Client: What is the target, and where does the binder sit?

Consultant: It is a DUF6585 family protein from Nocardia, possibly a single domain of it. The site spans several helices and the neighboring strands and loops.

Client: The target sequence is: MGTELRGLQEHEPVPPAIEELAAQHDLGRLREVFGPYQRWVFTRNNTARLYVYEDGLAFTGEHMPVAFAWRSTSVWNYRETINGSLSTDRWILVGPNRRAFSIGRGAHIHTPRLDGQRVTDIRRGAPFVFEGVWGPVMQEGITRAQLPDASAALQRGETLDFDKIAVSATELRVDSARLKWSELNTVSAAYGMLHFPNTAGKRMPTPTPDRVRNLGLVLTLIEALRKHHQAR

The starting design, a 76-residue minibinder with three helices, is: MRRRSMSGNDALIKAALRAIFRSLFASYLSSMSDEDIRREIRELRSSSRHVRSPEIRIVIEIQIEMMEEELRRRRR

In silico complex, binder last:
């Protein structure tokens, strides 16, 4: 029997420490609970649980219980396939005070940059099942929670940094290459990379998603800024 | 508390995220073996019966459909 979703049944109680963290961080109502991959890795984390709430998540493992609210969390997803098999699907979460964990399967991750500085001391959480399910849920939650403040910052003339991508009210930057919003066509994904087709004849870099902080938020901002400059 | 006119921004957010994440997920599927894709489908189907959240069940169903479509594409 392959991997199973632990804690989907009503009789498995949520630990008091998790309920307290959820209340302290104002995470809202519990949506779903995920357990670790059984027997794929004989793991010390087999009792670990990931608790997905409306406005954040909390999880247990070989560490004190931790919580990450969508409004204050940065995420990266590192995914790698080797010889046709998914070998890595890890998510790095960085919260206030640069508290950092990685969760999901696989060993290898890159060190992300937050505000131009490497994120160090990334603690390991459990390889929770179905990263393809809860990962996008995180991205959607973070986008919803952070979009108002991000929009306000852009209106104040700030440049927002998303690791390999930066955005301002006037331009997109990918690595060192720049585009005006009016020059950008629809962003697309192919071959595991992000593509920035344009009318300026520029060969834009094609970063992998694991080099982009809060990918959901940045893609939402890019589309909104592109449409804004198109409507004129 | 509900915010006025957030439904318009929510729809834009969902549409943009679904288009790009769908493309990224499809790109990842192209590098997976048929056997690994089939195994993931079986695991998601087995688990979906116990999912509490209707919204998360929809995400699971979309992923299963994308994996099945990729397998169909390969058989041509």
């Amino acid at each position: 029997m392959g991997t199973e979703l632990r804690g989907l049944q009503e009789h498995e109680p949520v630990p008091p420490a998790i309920e307290e963290l959820a209340a302290q961080h104002d995470l809202g109502r519990l949506r779903e609970v995920f357990g670790p991959y059984q027997r794929w890795v004989f793991t010390r984390n087999n009792t670990a649980r990931l608790y997905v709430y409306e406005d954040g998540l909390a999880f247990t493992g070989e560490h004190m219980p931790v919580a990450f609210a969508w409004r204050s969390t940065s995420v990266w997803n590192y995914r790698e396939t080797i010889n046709g098999s998914l070998s890595t699907d890890r998510w790095i979460l960085v919260g206030p005070n640069r508290r950092a964990f990685s969760i999901g399967r696989g060993a290898h991750i890159h060190t992300p940059r937050l505000d131009g500085q490497r994120v160090t001391d990334i603690r390991r959480g459990a390889p929770f099942v179905f990263e393809g399910v809860w990962g996008p849920v995180m991205q959607e939650g973070i986008t919803r929670a952070q979009l108002p403040d991000a929009s306000a910052a852009l209106q104040r003339g700030e440049t927002l940094d998303f690791d390999k991508i930066a955005v301002s009210a006037t331009e997109l930057r990918v690595d060192s290459a720049r585009l005006k919003w009016s020059e950008l066509n629809t962003v697309s994904a192919a071959y595991g990379m992000l593509h920035f087709p344009n009318t300026a004849g520029k060969r834009m870099p094609t970063p992998t998603p694991d080099r982009v902080r809060n990918l959901g938020l940045v893609l939402t901002l890019i589309e909104a800024l592109r449409k804004h400059h198109q409507a004129r | 508390m509900r915010r006025r006119s957030m439904s318009g921004n929510d729809a834009l957010i969902k549409a943009a995220l679904r288009a790009i994440f769908r493309s990224l997920f499809a790109s990842y599927l192209s590098s997976m073996s048929d056997e690994d894709i089939r195994r993931e489908i079986r695991e998601l189907r087995s688990s979906s019966r116990h999912v509490r959240s209707p919204e998360i069940r929809i995400v699971i169903e979309i992923q299963i459909e994308m994996m099945e479509e990729e397998l169909r594409r390969r058989r041509r």

Consultant: All structures and binding effects here are computed, not measured. Each mutant is built on and compared with the best design so far, the reference.

Client: What does S47F do? Ser47, in the binder's second helix, rests against target Phe130.

Consultant: It is predicted to stabilize the complex and becomes the reference. Phe47 keeps that contact and adds target Gly7, Glu32 and Phe34. The ring probably fills space between two aromatics that serine leaves open.

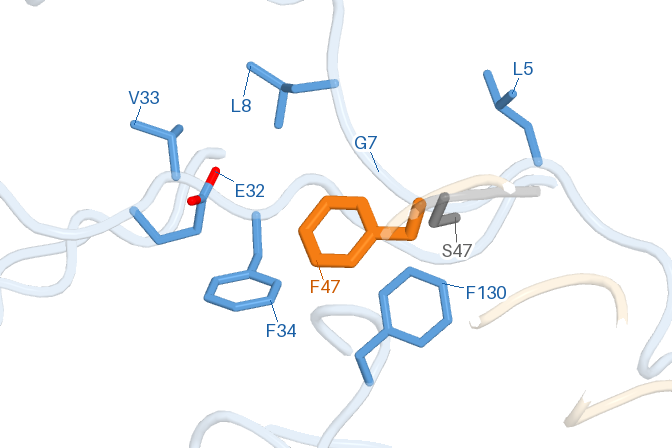
S47F near target Glu32, Phe34 and Phe130, with the old side chain gray, the new one orange and target residues blue. Each close-up shows one of several predicted models, with close polar atoms joined by dashes; a bond that most other predictions lack is treated as absent in the text.

Client: And F47N with R52G? Phe47 has those contacts, while loop residue Arg52 lies against target Glu32 and hydrogen-bonds to the Glu10 backbone.

Consultant: The modelled interaction gets much weaker. Asn47 hydrogen-bonds to the target's Leu5 backbone and still touches Phe130, but loses Phe34. Gly52 retains only a backbone bond to Glu32. Either loss could be responsible.

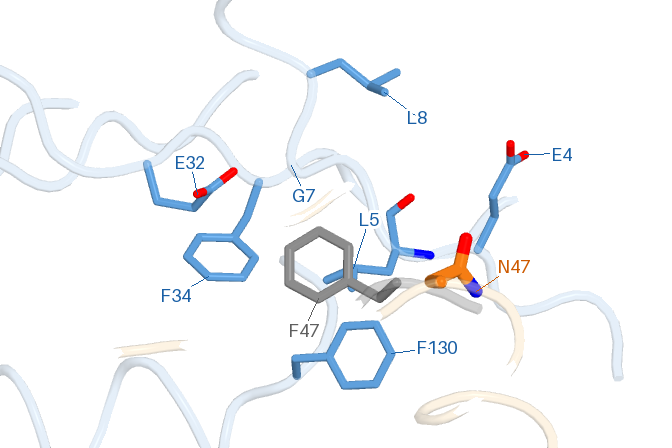
F47N near target Leu5, Phe34 and Phe130.

Client: What about R39K? Arg39, in helix two, grazes target Gly2 and Thr3.

Consultant: It is predicted to be neutral, so the reference stays. Lys39 forms a salt bridge with target Glu4, perhaps too exposed to water to count for much.

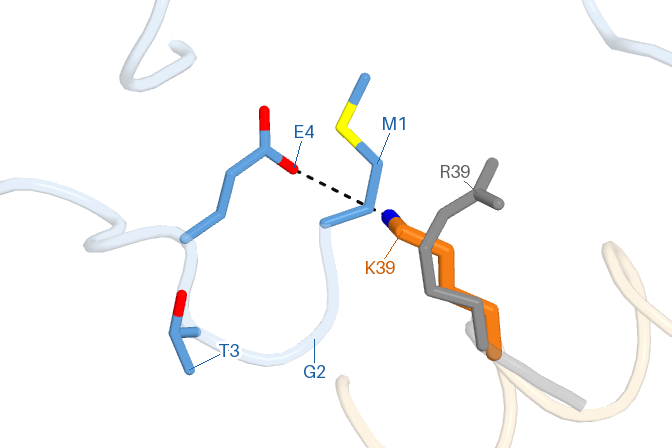
R39K near target Gly2, Thr3 and Glu4.

Client: How does I60L fare? Ile60, in helix three, sits against target Val133.

Consultant: The calculation disfavors it. Leu60 touches the same valine, so the contacts leave this unexplained. Isoleucine's branching may simply fit better.

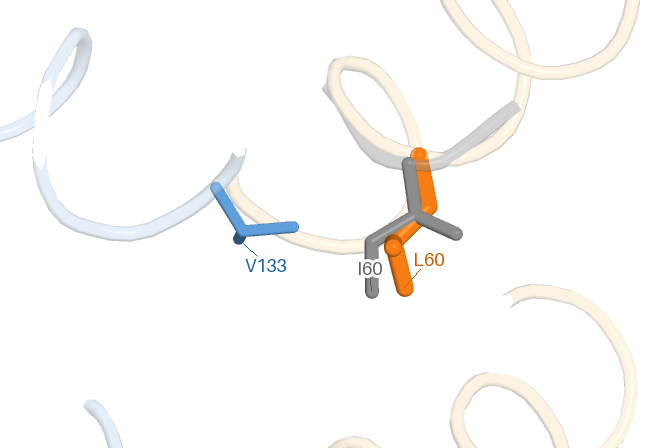
I60L beside target Val133.

Client: And R39S with R52K? Arg39 skims the target's N-terminus, and Arg52 contacts target Glu10 and Glu32.

Consultant: This mutant is inferior by the score. Ser39 hardly meets the target, and Lys52, though still positive, keeps only the backbone bond to Glu32. Arginine's longer reach and broader hydrogen bonding may matter at 52, but neither edit is isolated.

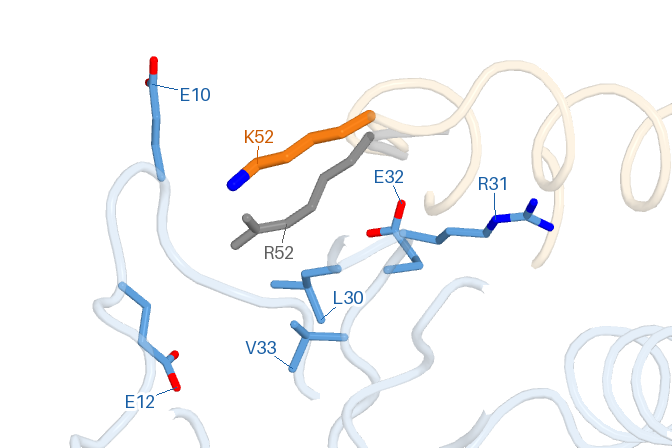
R52K near target Glu10 and Glu32.

Client: What of I20A with S23D, in helix one? Ile20 touches target Val187, Ser188 and Leu219, and Ser23 touches Ala189.

Consultant: The pair is favored by the calculation and joins Phe47 in the reference. Ala20 keeps only Leu219, and Asp23 stays on Ala189. Elsewhere, binder Asp10 gains a salt bridge to target Arg144, and binder Ser27 meets target Ala190. A smaller side chain might let the helix settle differently, though either edit could supply the gain.

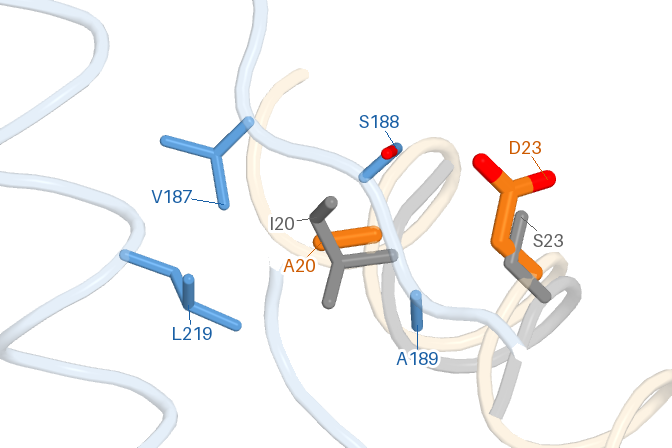
I20A and S23D near target Val187, Ser188, Ala189 and Leu219.

Client: And E43S with H50R, in helix two? Glu43 lies on target Phe130, and His50 brushes Glu32.

Consultant: The modelled interaction is essentially unchanged, and neither edit is kept. Ser43 holds Phe130 and hydrogen-bonds to target Thr3, while Arg50 makes only glancing contact. Some helix-one contacts fade, possibly offsetting the new bond.

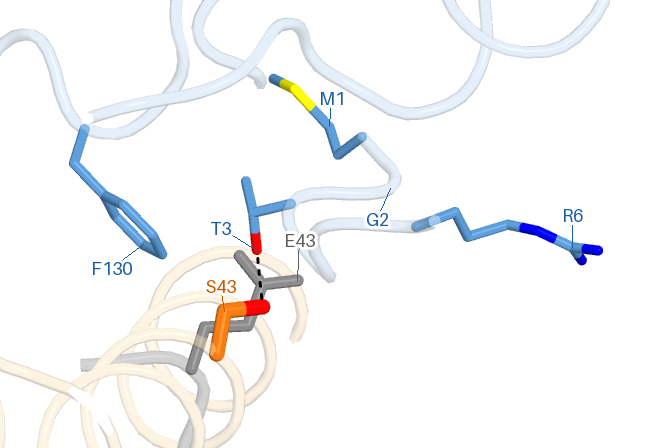
E43S near target Thr3 and Phe130.

Client: What about L17N with Q63S? Leu17, in helix one, touches target Glu140 and Gly216. Gln63, in helix three, hydrogen-bonds to the target's Gly132 backbone.

Consultant: Together they are predicted to be neutral, leaving the reference in place. Asn17 hydrogen-bonds to target Thr220 and the Gly216 backbone, while Ser63 scarcely reaches Gly132. Gains and losses may cancel.

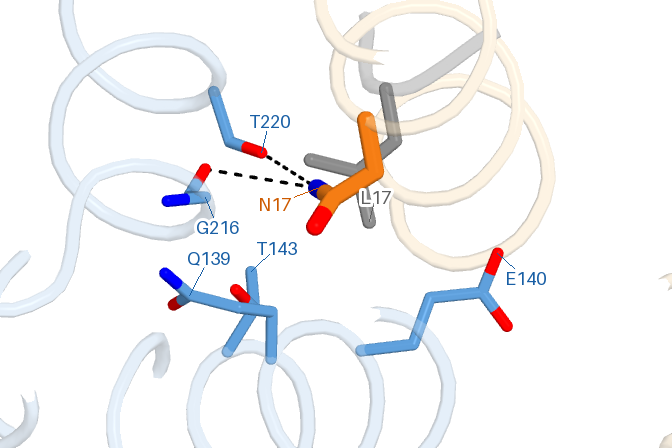
L17N near target Glu140, Gly216 and Thr220.

Client: And E40V with F47H? Glu40, in helix two, grazes target Phe130, while Phe47 contacts Glu32, Phe34 and Phe130.

Consultant: They are predicted to destabilize the complex greatly. Val40 has no stable contact, and His47 touches target Leu5 and Phe130 but loses Glu32 and Phe34. Like serine and asparagine, histidine is smaller and more polar than phenylalanine and may fill this spot poorly, although E40V could contribute.

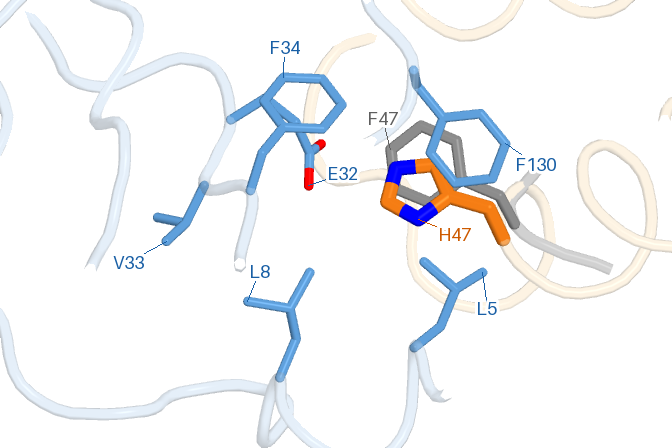
F47H near target Leu5, Phe34 and Phe130.

Client: How about H50R with S53D? His50 just reaches target Glu32, and Ser53, in the loop before helix three, rests on target Arg31.

Consultant: This mutant is superior by the score, so both edits enter the reference. Asp53 adds a salt bridge to Arg31, while Arg50 remains peripheral. Binder Lys14 also pairs with target Glu140. The new charge at 53 is a plausible cause, since H50R brings no net gain alongside E43S, but S53D is not tested alone.

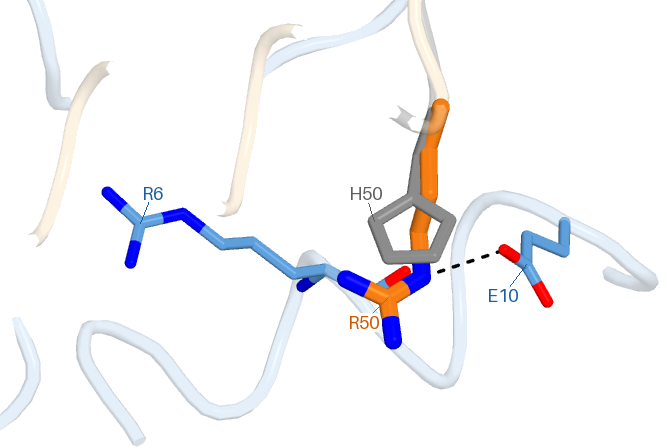
H50R near target Arg6 and Glu10.

Client: And D36E with E55T? Asp36, in helix two, skims target Ser85. Glu55, in helix three, forms a salt bridge with target Arg31 but lies near the like-charged Glu140.

Consultant: The combination is predicted to be deleterious. Glu36 sits more fully on Ser85, but Thr55 hardly reaches Arg31, and binder Lys14 loses its bridge to target Glu140. The lost charge pairs may outweigh any relief from repulsion.

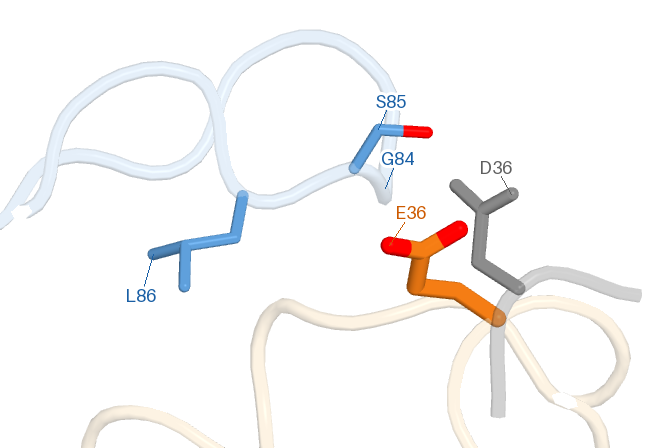
D36E near target Gly84, Ser85 and Leu86.

Client: What do I13Y and A16R do in helix one? Ile13 contacts target Thr143, Arg144 and Leu147, and Ala16 contacts Thr220.

Consultant: The modelled interaction gets weaker. Tyr13 loses Arg144, and Arg16 leaves Thr220 and merely brushes Ala224. The binder's Lys14 and Glu55 salt bridges also disappear. Added bulk at one or both positions may displace the helix.

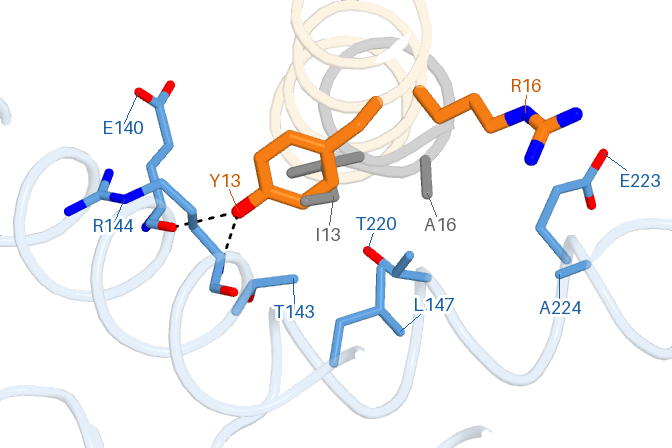
I13Y and A16R near target Thr143, Arg144, Leu147, Thr220 and Ala224.

Client: And D36E with E43S? Asp36 lightly touches target Ser85, and Glu43 meets Gly2 and Phe130.

Consultant: The calculation shows no real preference, so the reference stands. Glu36 only grazes the target, and Ser43 retains Phe130. Neither position appears to need its exact side chain.

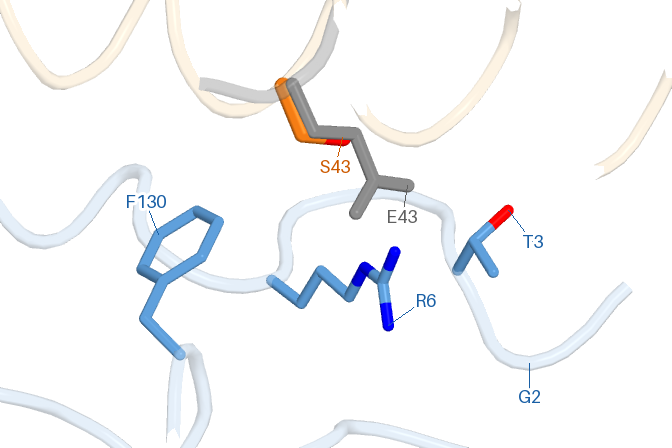
E43S near target Gly2 and Phe130.

Client: What about S31G with S46E? Ser31, late in helix one, rests on target Thr81. Ser46, in helix two, has no lasting contact.

Consultant: The calculation disfavors this mutant. Gly31 barely meets Thr81, Glu46 finds no partner, and binder Leu12 and Ile13 lose contacts. Glycine may loosen the helix, though the two edits cannot be separated.

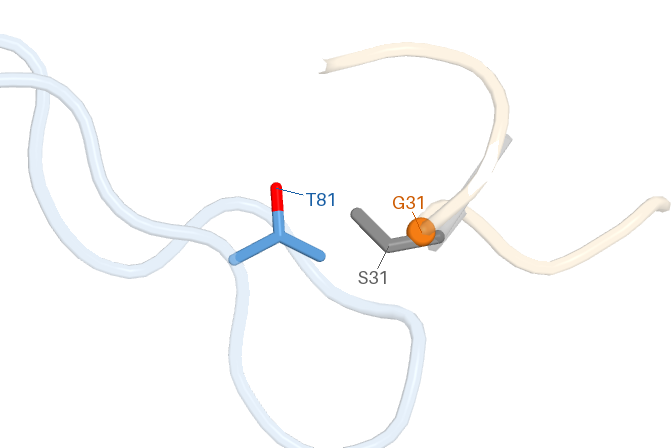
S31G beside target Thr81.

Client: And E55T alone? Glu55 pairs with target Arg31, close to Glu140.

Consultant: It is predicted to be strongly deleterious. Short, uncharged Thr55 gives up the salt bridge, and binder Leu12 and Ile13 again lose contacts. This isolates position 55 and suggests that its charge helps anchor the binder. Why the penalty is milder with D36E is unclear.

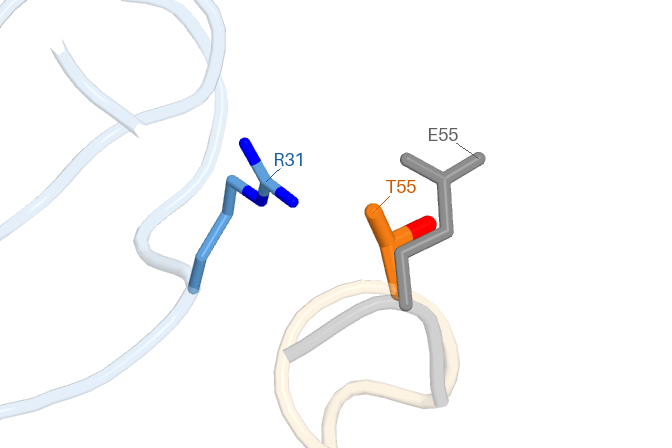
E55T beside target Arg31.

Client: What about D53N with E55R? Both binder acids form salt bridges with target Arg31.

Consultant: This mutant is far inferior by the score. Asn53 touches Arg31 without a charge to offer. Arg55 pairs with target Glu140 but sits near the positive Arg31 and Arg144, and binder Lys14 loses its own bridge to Glu140. Lost attraction and new repulsion probably combine.

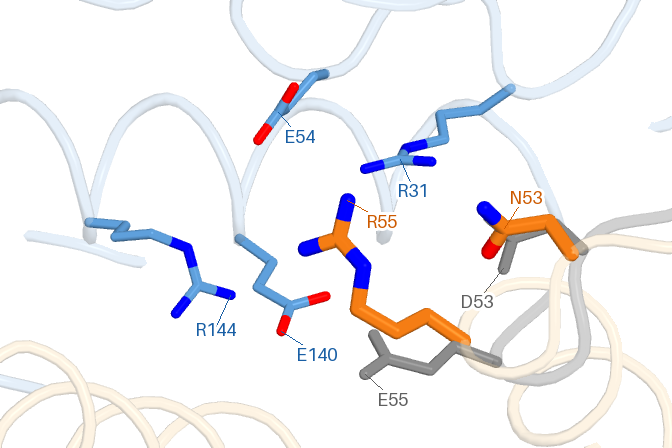
D53N and E55R near target Arg31, Glu140 and Arg144.

Client: Which design is best overall?

Consultant: The one carrying I20A, S23D, S47F, H50R and S53D. It is far superior to the start by the score, and its interface is predicted with confidence.

Its sequence is: MRRRSMSGNDALIKAALRAAFRDLFASYLSSMSDEDIRREIRELRSFSRRVRDPEIRIVIEIQIEMMEEELRRRRR

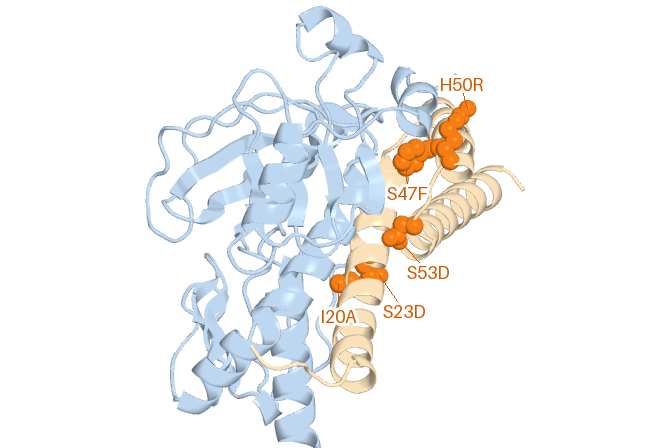
The whole final complex, with the target pale blue, the binder pale orange and side chains that differ from the start as orange spheres.

Client: So what does this target want from a binder?

Consultant: The predictions favor a large hydrophobic ring at binder position 47, against target Phe34 and Phe130, and negative charge facing target Arg31, from Glu55 and probably Asp53. They also favor isoleucine over leucine at 60, on target Val133.

Helix one carries much of the remaining modelled interface. Binder Leu12, Ile13, Ala16 and Leu17 line the target helices bearing Thr143 and Thr220. Binder Lys14 pairs with target Glu140, Phe21 lies on target Pro136, and Leu24 on target Ala189 and Pro209. Ala20 and Asp23 are favored as a pair, while positions 36, 39 and 43 seem more tolerant.

The predictions argue against losing the acid at 55. On evidence from paired edits, they also discourage small polar residues at 47, replacing Arg52, adding bulk at 13 and 16, and glycine at 31.